# A nanobody at the N-terminal surface of a transferase

The starting design is a nanobody that rests all three CDR loops against the N-terminal stretch of its target, a transferase.

Target: MIAKTAIIHPNVKLGENVTIEDYCIIGSPFKDFNNEETIIGDNAIIRSHTVIYAGNKIGNNFHTGNKANIRELNTIGNNVSIGTLSVVEHHIIIEDDVRIHTQAFIPEYSVLKKNCWIGPNVAMANAKFPKHPEAKKGLLGPTIEENAKIGANATIMPGLTIGKNSLVGAGSVVTKDVPEGIVVAGNPAQILKTIHY

Starting design: DVQLVESGGGLVQAGGSLRLSCAASGFDSDTLNEYWGRQAPGKGREWVSFIYPVIDFIAYASSVKGRFTISRDNAKNTLYLQMNNLKPEDTALYYCAKRVVISNTLRTSWGQGTQVTVSS

The binder's CDR1 and CDR2 gather around target Ile7 to Pro10, while CDR3 reaches target Met1, Ile2 and Glu16. Numbering is sequential along each chain, not by an antibody scheme, and every swap is in the binder. All structures and binding changes here are computed predictions, unconfirmed by measurement. Each round starts from the incumbent, the best design so far.

## The target's backbone around Ile8

Problem 1. Binder Arg99 hydrogen-bonds to the backbone of target Ile8 and His9, and Thr105 to target Glu16. Do Arg99→Gln and Thr105→Arg weaken predicted binding?

Solution. Yes. No reliable pose emerges, so contacts cannot explain the loss.

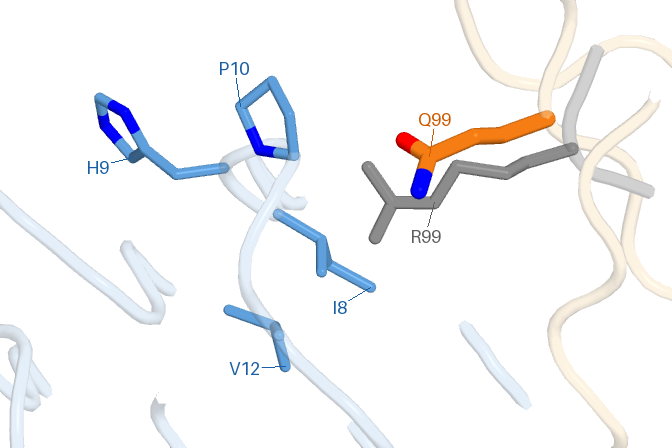
Arg99→Gln near target Ile8 and His9, with the old side chain gray, the new orange and target residues blue. Here and below, any dashes link polar atoms that lie close in one sampled model; a bond that most other predictions lack is treated as absent in the text.

Problem 2. Binder Phe50 covers target Ile7, His9 and Pro10; Tyr52 touches target Ile7 and Ile8. Are Phe50→Leu and Tyr52→Arg a predicted improvement?

Solution. No, a large step backward, without a dependable pose. Removing two rings may sacrifice too much hydrophobic packing.

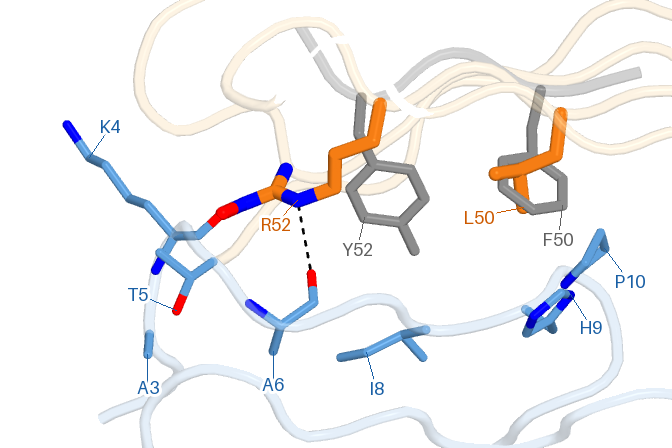
Phe50→Leu and Tyr52→Arg near target Ile8, His9 and Pro10.

Problem 3. Binder Leu32 meets target Lys4 and Ile8; Val101 meets target Ile2. Where do Leu32→Val and Val101→Tyr place the design?

Solution. Far behind the incumbent in predicted binding, with its placement uncertain. Valine may fall short, or tyrosine may crowd the surface.

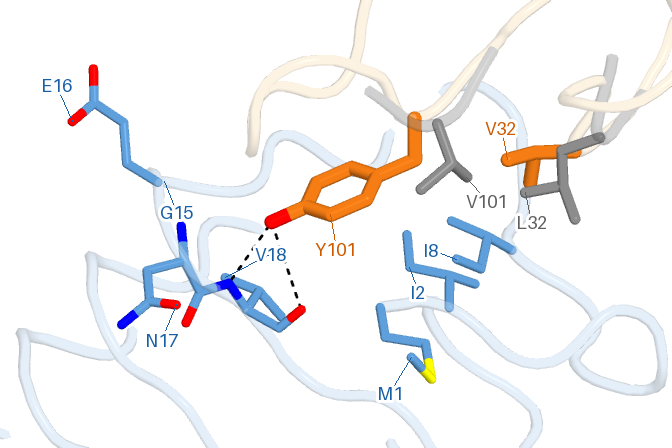
Leu32→Val and Val101→Tyr with target Ile2 and Ile8.

Problem 4. Binder Tyr52 and Arg99 both hydrogen-bond to target Ile8's backbone. With Tyr52→Gln and Arg99→Gln, does the nanobody hold on as well?

Solution. Even better, by prediction, and it becomes the incumbent. Gln52 bonds to the backbone of target Lys4 and Ala6, while Gln99 only grazes the target. Binder Asn33 gains a bond to target Ile8's backbone, and binder Trp47 reaches target Phe33. The new hydrogen bonds plausibly outweigh those lost.

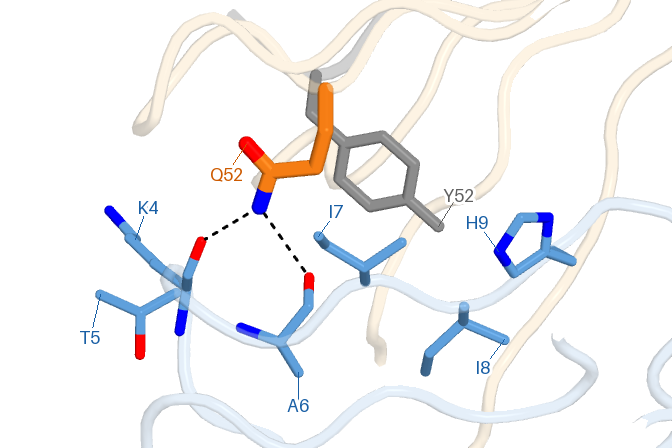
Tyr52→Gln beside target Lys4, Ala6 and Ile8.

Problem 5. Binder Gln52 bonds to target Lys4 and Ala6, Val101 touches target Ile2, and Asn104 bonds to target Met1's backbone. Is predicted binding poorer with Gln52→Lys, Val101→Ile and Asn104→Gly?

Solution. Yes. Lys52 and Ile101 keep their partners, but Gly104 loses the bond and binder Val54 leaves target Lys4. Added positive charge near that lysine may contribute.

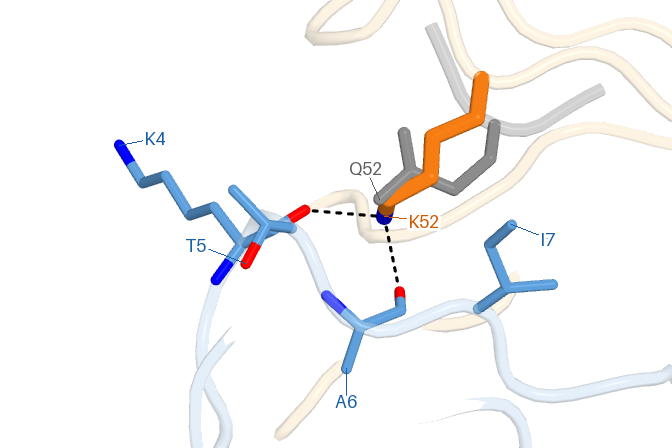
Gln52→Lys beside target Lys4 to Ile7.

Problem 6. Binder Tyr35 rests on target Pro10, and Phe57 on target Ile7. Do Tyr35→Leu and Phe57→Tyr improve on the incumbent?

Solution. No, the predictions are roughly equal, so the incumbent stays. Both contacts persist, suggesting position 35 needs no ring, though binder Trp47 and Leu106 each lose a partner.

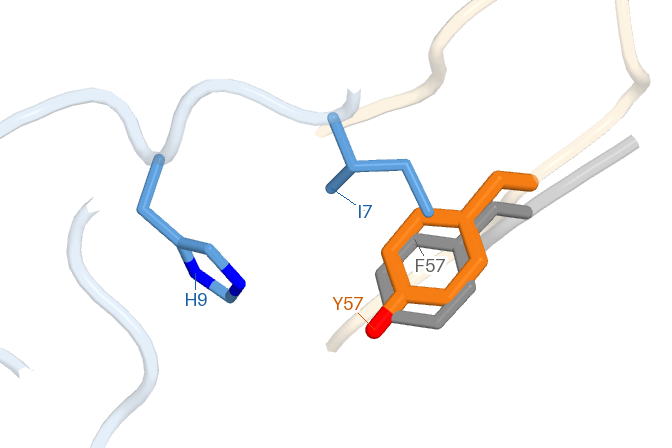
Phe57→Tyr beside target Ile7 and His9.

Problem 7. Binder Val101 touches target Ile2; Ile102 has no lasting contact. How does the design stand after Val101→Ile and Ile102→Val?

Solution. Level with the incumbent in predicted binding. These conservative swaps leave the contacts unchanged and are not kept.

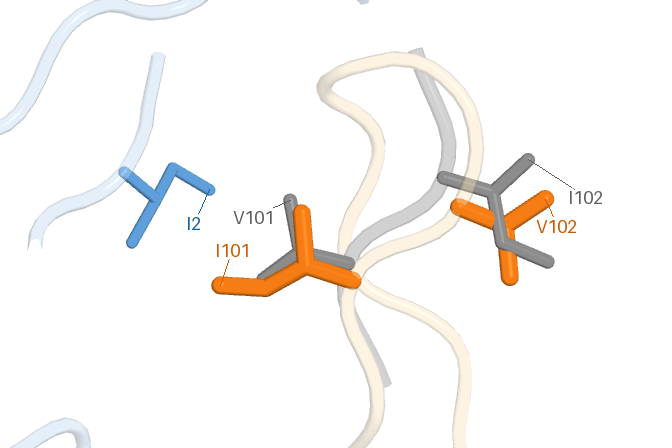
Val101→Ile and Ile102→Val with target Ile2.

Problem 8. Binder Gln52 bonds to target Lys4 and Ala6; Val100 lacks a regular partner. Does the predicted grip survive Gln52→Tyr and Val100→Thr?

Solution. No, it is far weaker, with no trustworthy pose. Losing glutamine's backbone bonds would fit round 4, although Thr100 could also disturb CDR3.

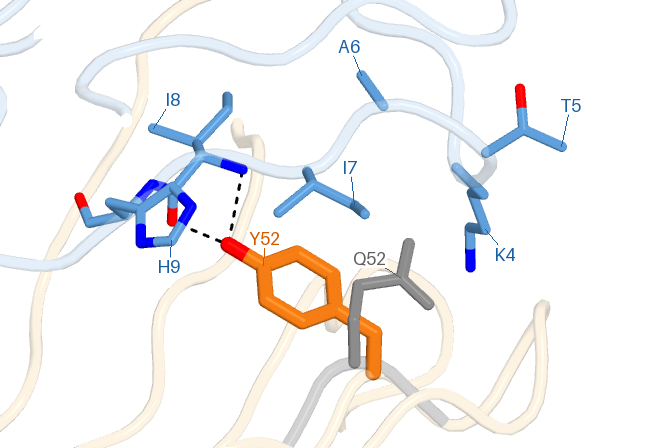
Gln52→Tyr beside target Lys4, Ala6 and Ile8.

## Around target Ile7 and Glu16

Problem 9. Binder Ile55 lies against target Thr5 and Ile7; Thr105 hydrogen-bonds to target Glu16. Do Ile55→Leu and Thr105→Arg weaken binding?

Solution. No, predicted binding strengthens, and both are kept. Leu55 contacts target Ile7 and Tyr23, and Arg105 forms a salt bridge with target Glu16. Either may help, though Arg105 also appears in round 1's loss, so it guarantees nothing.

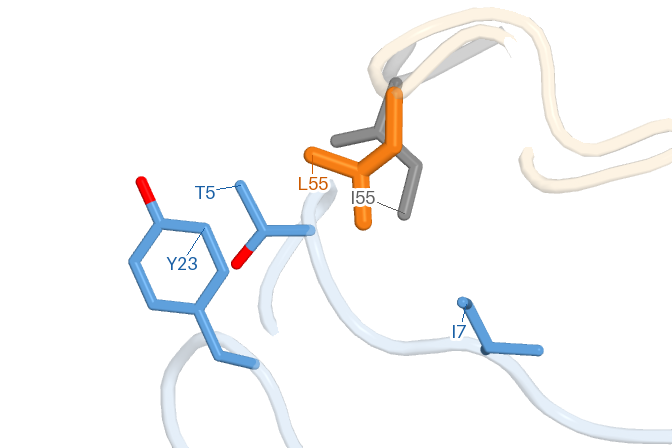
Ile55→Leu among target Thr5, Ile7 and Tyr23.

Problem 10. Binder Phe57 touches target Ile7, Asn104 bonds to the backbone of target Met1 and Ile2, and Arg105 pairs with target Glu16. Are Phe57→Met, Asn104→Arg and Arg105→His an improvement?

Solution. No, a predicted step backward. Met57 retains its partner and Arg104 bonds to target Asn17 instead. Mostly neutral His105 replaces the salt bridge with a hydrogen bond, one plausible cost.

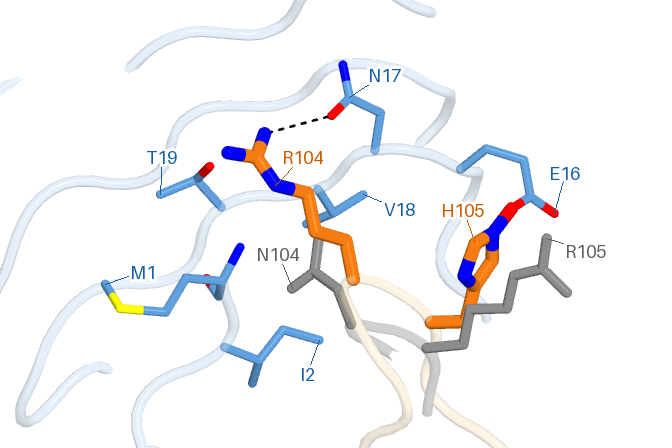
Asn104→Arg and Arg105→His near target Met1, Glu16 and Asn17.

Problem 11. Binder Leu55 contacts target Ile7 and Tyr23; Arg105 pairs with target Glu16. Where do Leu55→Trp and Arg105→His leave predicted binding?

Solution. Far behind the incumbent's. Trp55 bonds to target Thr5's backbone but loses target Tyr23, and the salt bridge again disappears. Extra bulk may compound the lost charge.

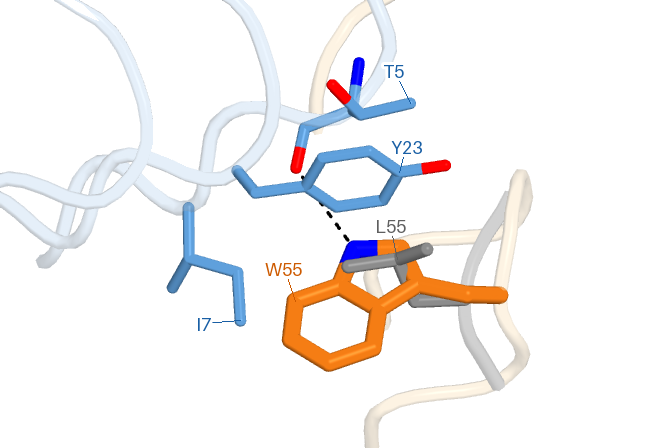
Leu55→Trp among target Thr5, Ile7 and Tyr23.

Problem 12. Binder Phe50 covers target Ile7 to His9, Val54 brushes target Lys4 and Thr5, and Phe57 meets target Ile7. Is the hold as good with Phe50→Tyr, Val54→Tyr and Phe57→Trp?

Solution. No, it is predicted to weaken. Tyr54 makes fuller contact, but Tyr50 loses target Ile8, and binder Trp47 shifts from target Pro10 to His9. Larger side chains may unsettle the fit.

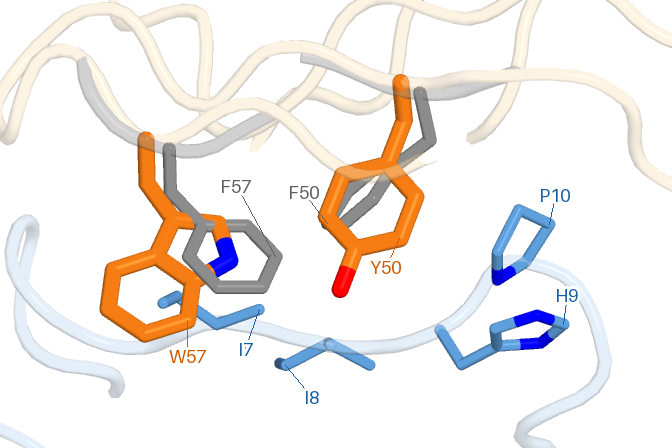
Phe50→Tyr and Phe57→Trp along target Ile7 to Pro10.

Problem 13. Binder Asn33 bonds to target Ile8's backbone; Val54 skims target Lys4 and Thr5. Is predicted binding poorer with Asn33→Glu and Val54→Tyr?

Solution. Yes, much poorer, with no convincing pose. Glutamate's side chain cannot donate a hydrogen bond as asparagine's does, which may matter, but Tyr54 also features in the previous loss.

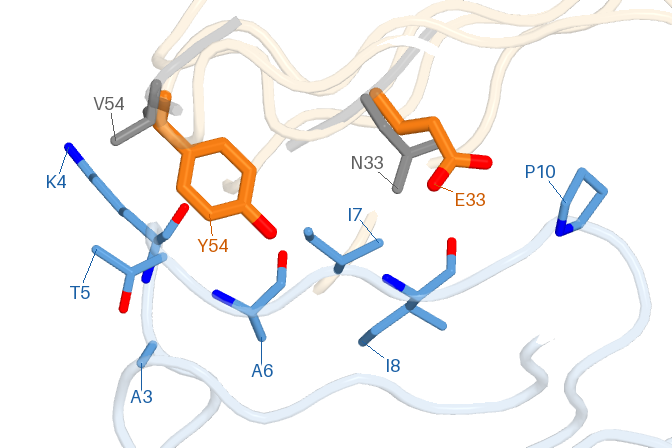
Asn33→Glu and Val54→Tyr, laid onto the earlier design's pose, near target Lys4 and Ile8.

Problem 14. Binder Tyr35, Phe57 and Arg105 meet target Pro10, Ile7 and Glu16, respectively. Do Tyr35→Val, Phe57→Tyr and Arg105→Lys improve predicted binding?

Solution. Yes, and all three are carried forward. Each keeps its partner, with Lys105 both lying against and salt-bridging target Glu16. Binder Arg45 gains a backbone hydrogen bond to target Asn35, while binder Leu32 and Leu106 shed some packing. Smaller Val35 might let the framework settle differently, but no swap is isolated.

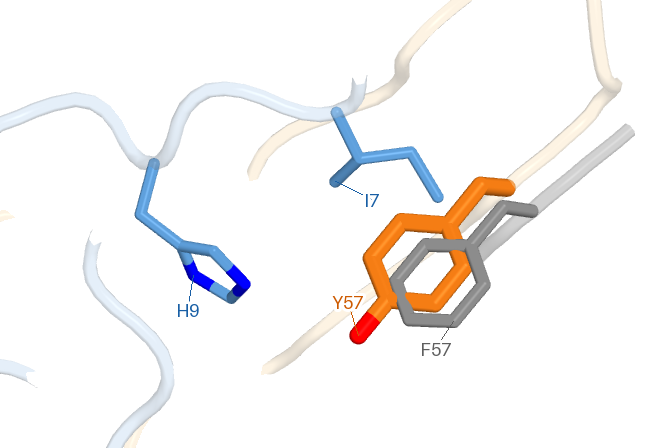
Phe57→Tyr next to target Ile7 and His9.

## The edges at target Met1, Lys4 and Glu16

Problem 15. Binder Asn104 bonds to the backbone of target Met1, Ile2 and Val18; Lys105 pairs with target Glu16. Where does the design stand with Asn104→Gly and Lys105→Arg?

Solution. Level by prediction, so the incumbent stays. Arg105 keeps the salt bridge while Gly104 makes only glancing contact, suggesting asparagine's bonds add little net benefit.

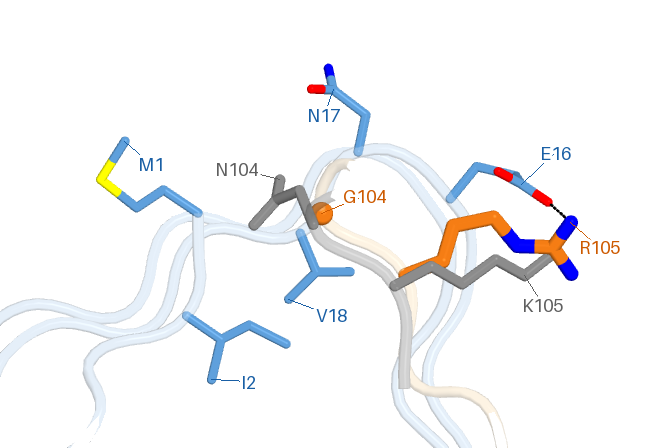
Asn104→Gly and Lys105→Arg near target Met1, Glu16 and Val18.

Problem 16. Binder Ser29 has no stable contact, Val35 touches target Pro10, and Lys105 pairs with target Glu16. Does the nanobody hold as well after Ser29→Phe, Val35→Tyr and Lys105→Arg?

Solution. No, its predicted hold weakens. Phe29 finds no partner, the others keep theirs, and packing elsewhere increases, so the contacts do not explain this.

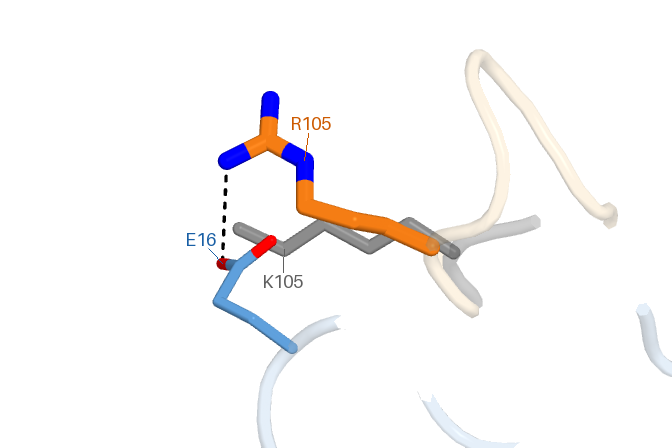
Lys105→Arg beside target Glu16.

Problem 17. Binder Asp30 forms a salt bridge with target Lys4; Asn104 bonds to target Met1, Ile2 and Val18. Do Asp30→Asn and Asn104→Gly weaken binding?

Solution. No, predicted binding is comparable, and the incumbent remains. Both new residues scarcely reach the target. Water may compete for these polar contacts, making them cheap to lose.

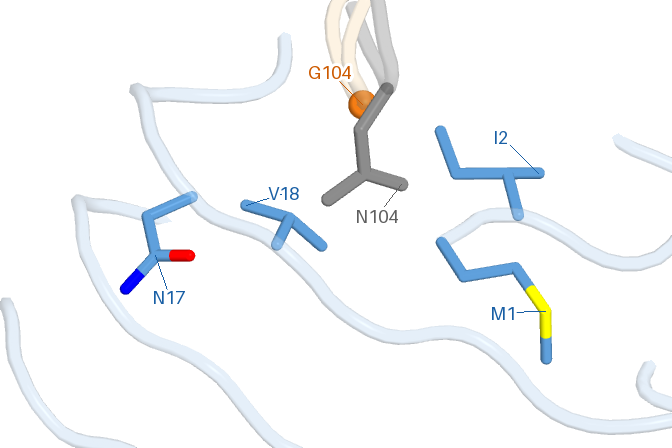
Asn104→Gly near target Met1, Ile2 and Val18.

Problem 18. Binder Asp30 and Asn104 hold those same partners, and Lys105 pairs with target Glu16. Are Asp30→Asn, Asn104→Gly and Lys105→Arg a predicted improvement?

Solution. No, roughly equal. The same polar contacts fade and binder Gln52 leaves target Ile7, but Arg105 preserves its salt bridge. Compared with round 17, this suggests either positive side chain serves.

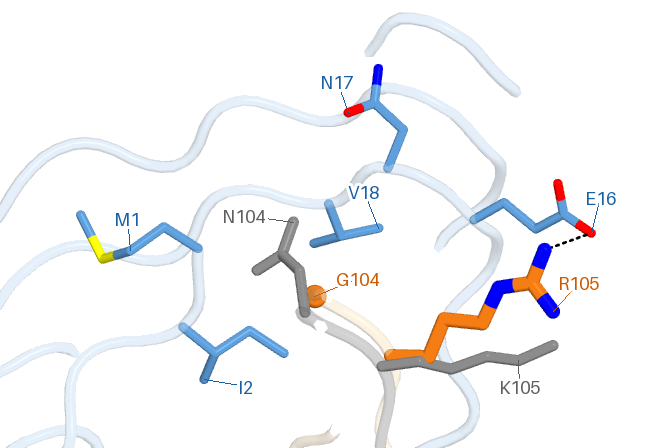
Asn104→Gly and Lys105→Arg with target Met1, Ile2 and Glu16.

## The whole interface

The best design comes from round 14 and is predicted to bind far better than the start, with moderate confidence in its modelled interface. It carries Tyr35→Val, Tyr52→Gln, Ile55→Leu, Phe57→Tyr, Arg99→Gln and Thr105→Lys.

Final design: DVQLVESGGGLVQAGGSLRLSCAASGFDSDTLNEVWGRQAPGKGREWVSFIQPVLDYIAYASSVKGRFTISRDNAKNTLYLQMNNLKPEDTALYYCAKQVVISNKLRTSWGQGTQVTVSS

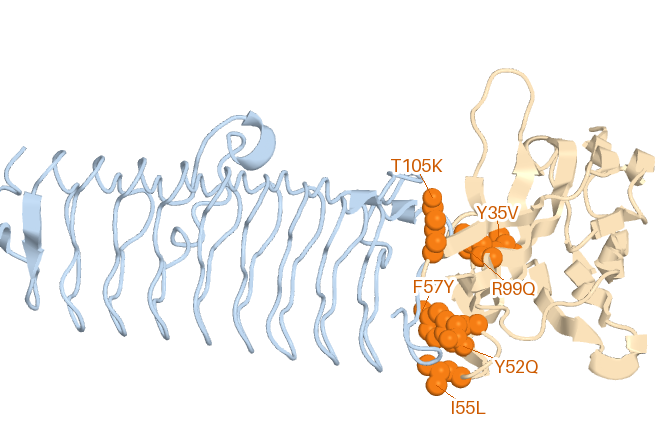
The final complex, with the target pale blue, the binder pale orange and side chains that differ from the start as orange spheres.

The predictions favor hydrophobic cover over target Ile7 to Pro10, supplied by binder Leu32, Val35, Trp47, Phe50, Leu55 and an aromatic ring at 57. They also favor neutral amides at binder 33, 52 and 99 to meet the target's backbone, and lysine or arginine at 105 to pair with target Glu16. Valine or isoleucine at 101 suits target Ile2, while the polar contacts at binder 30 and 104 appear dispensable.

Because the swaps come in groups, the warnings are inferences: avoid replacing binder Asn33, Phe50 or Gln52, placing large rings at 54, 55 or 101, and giving up the positive charge at 105.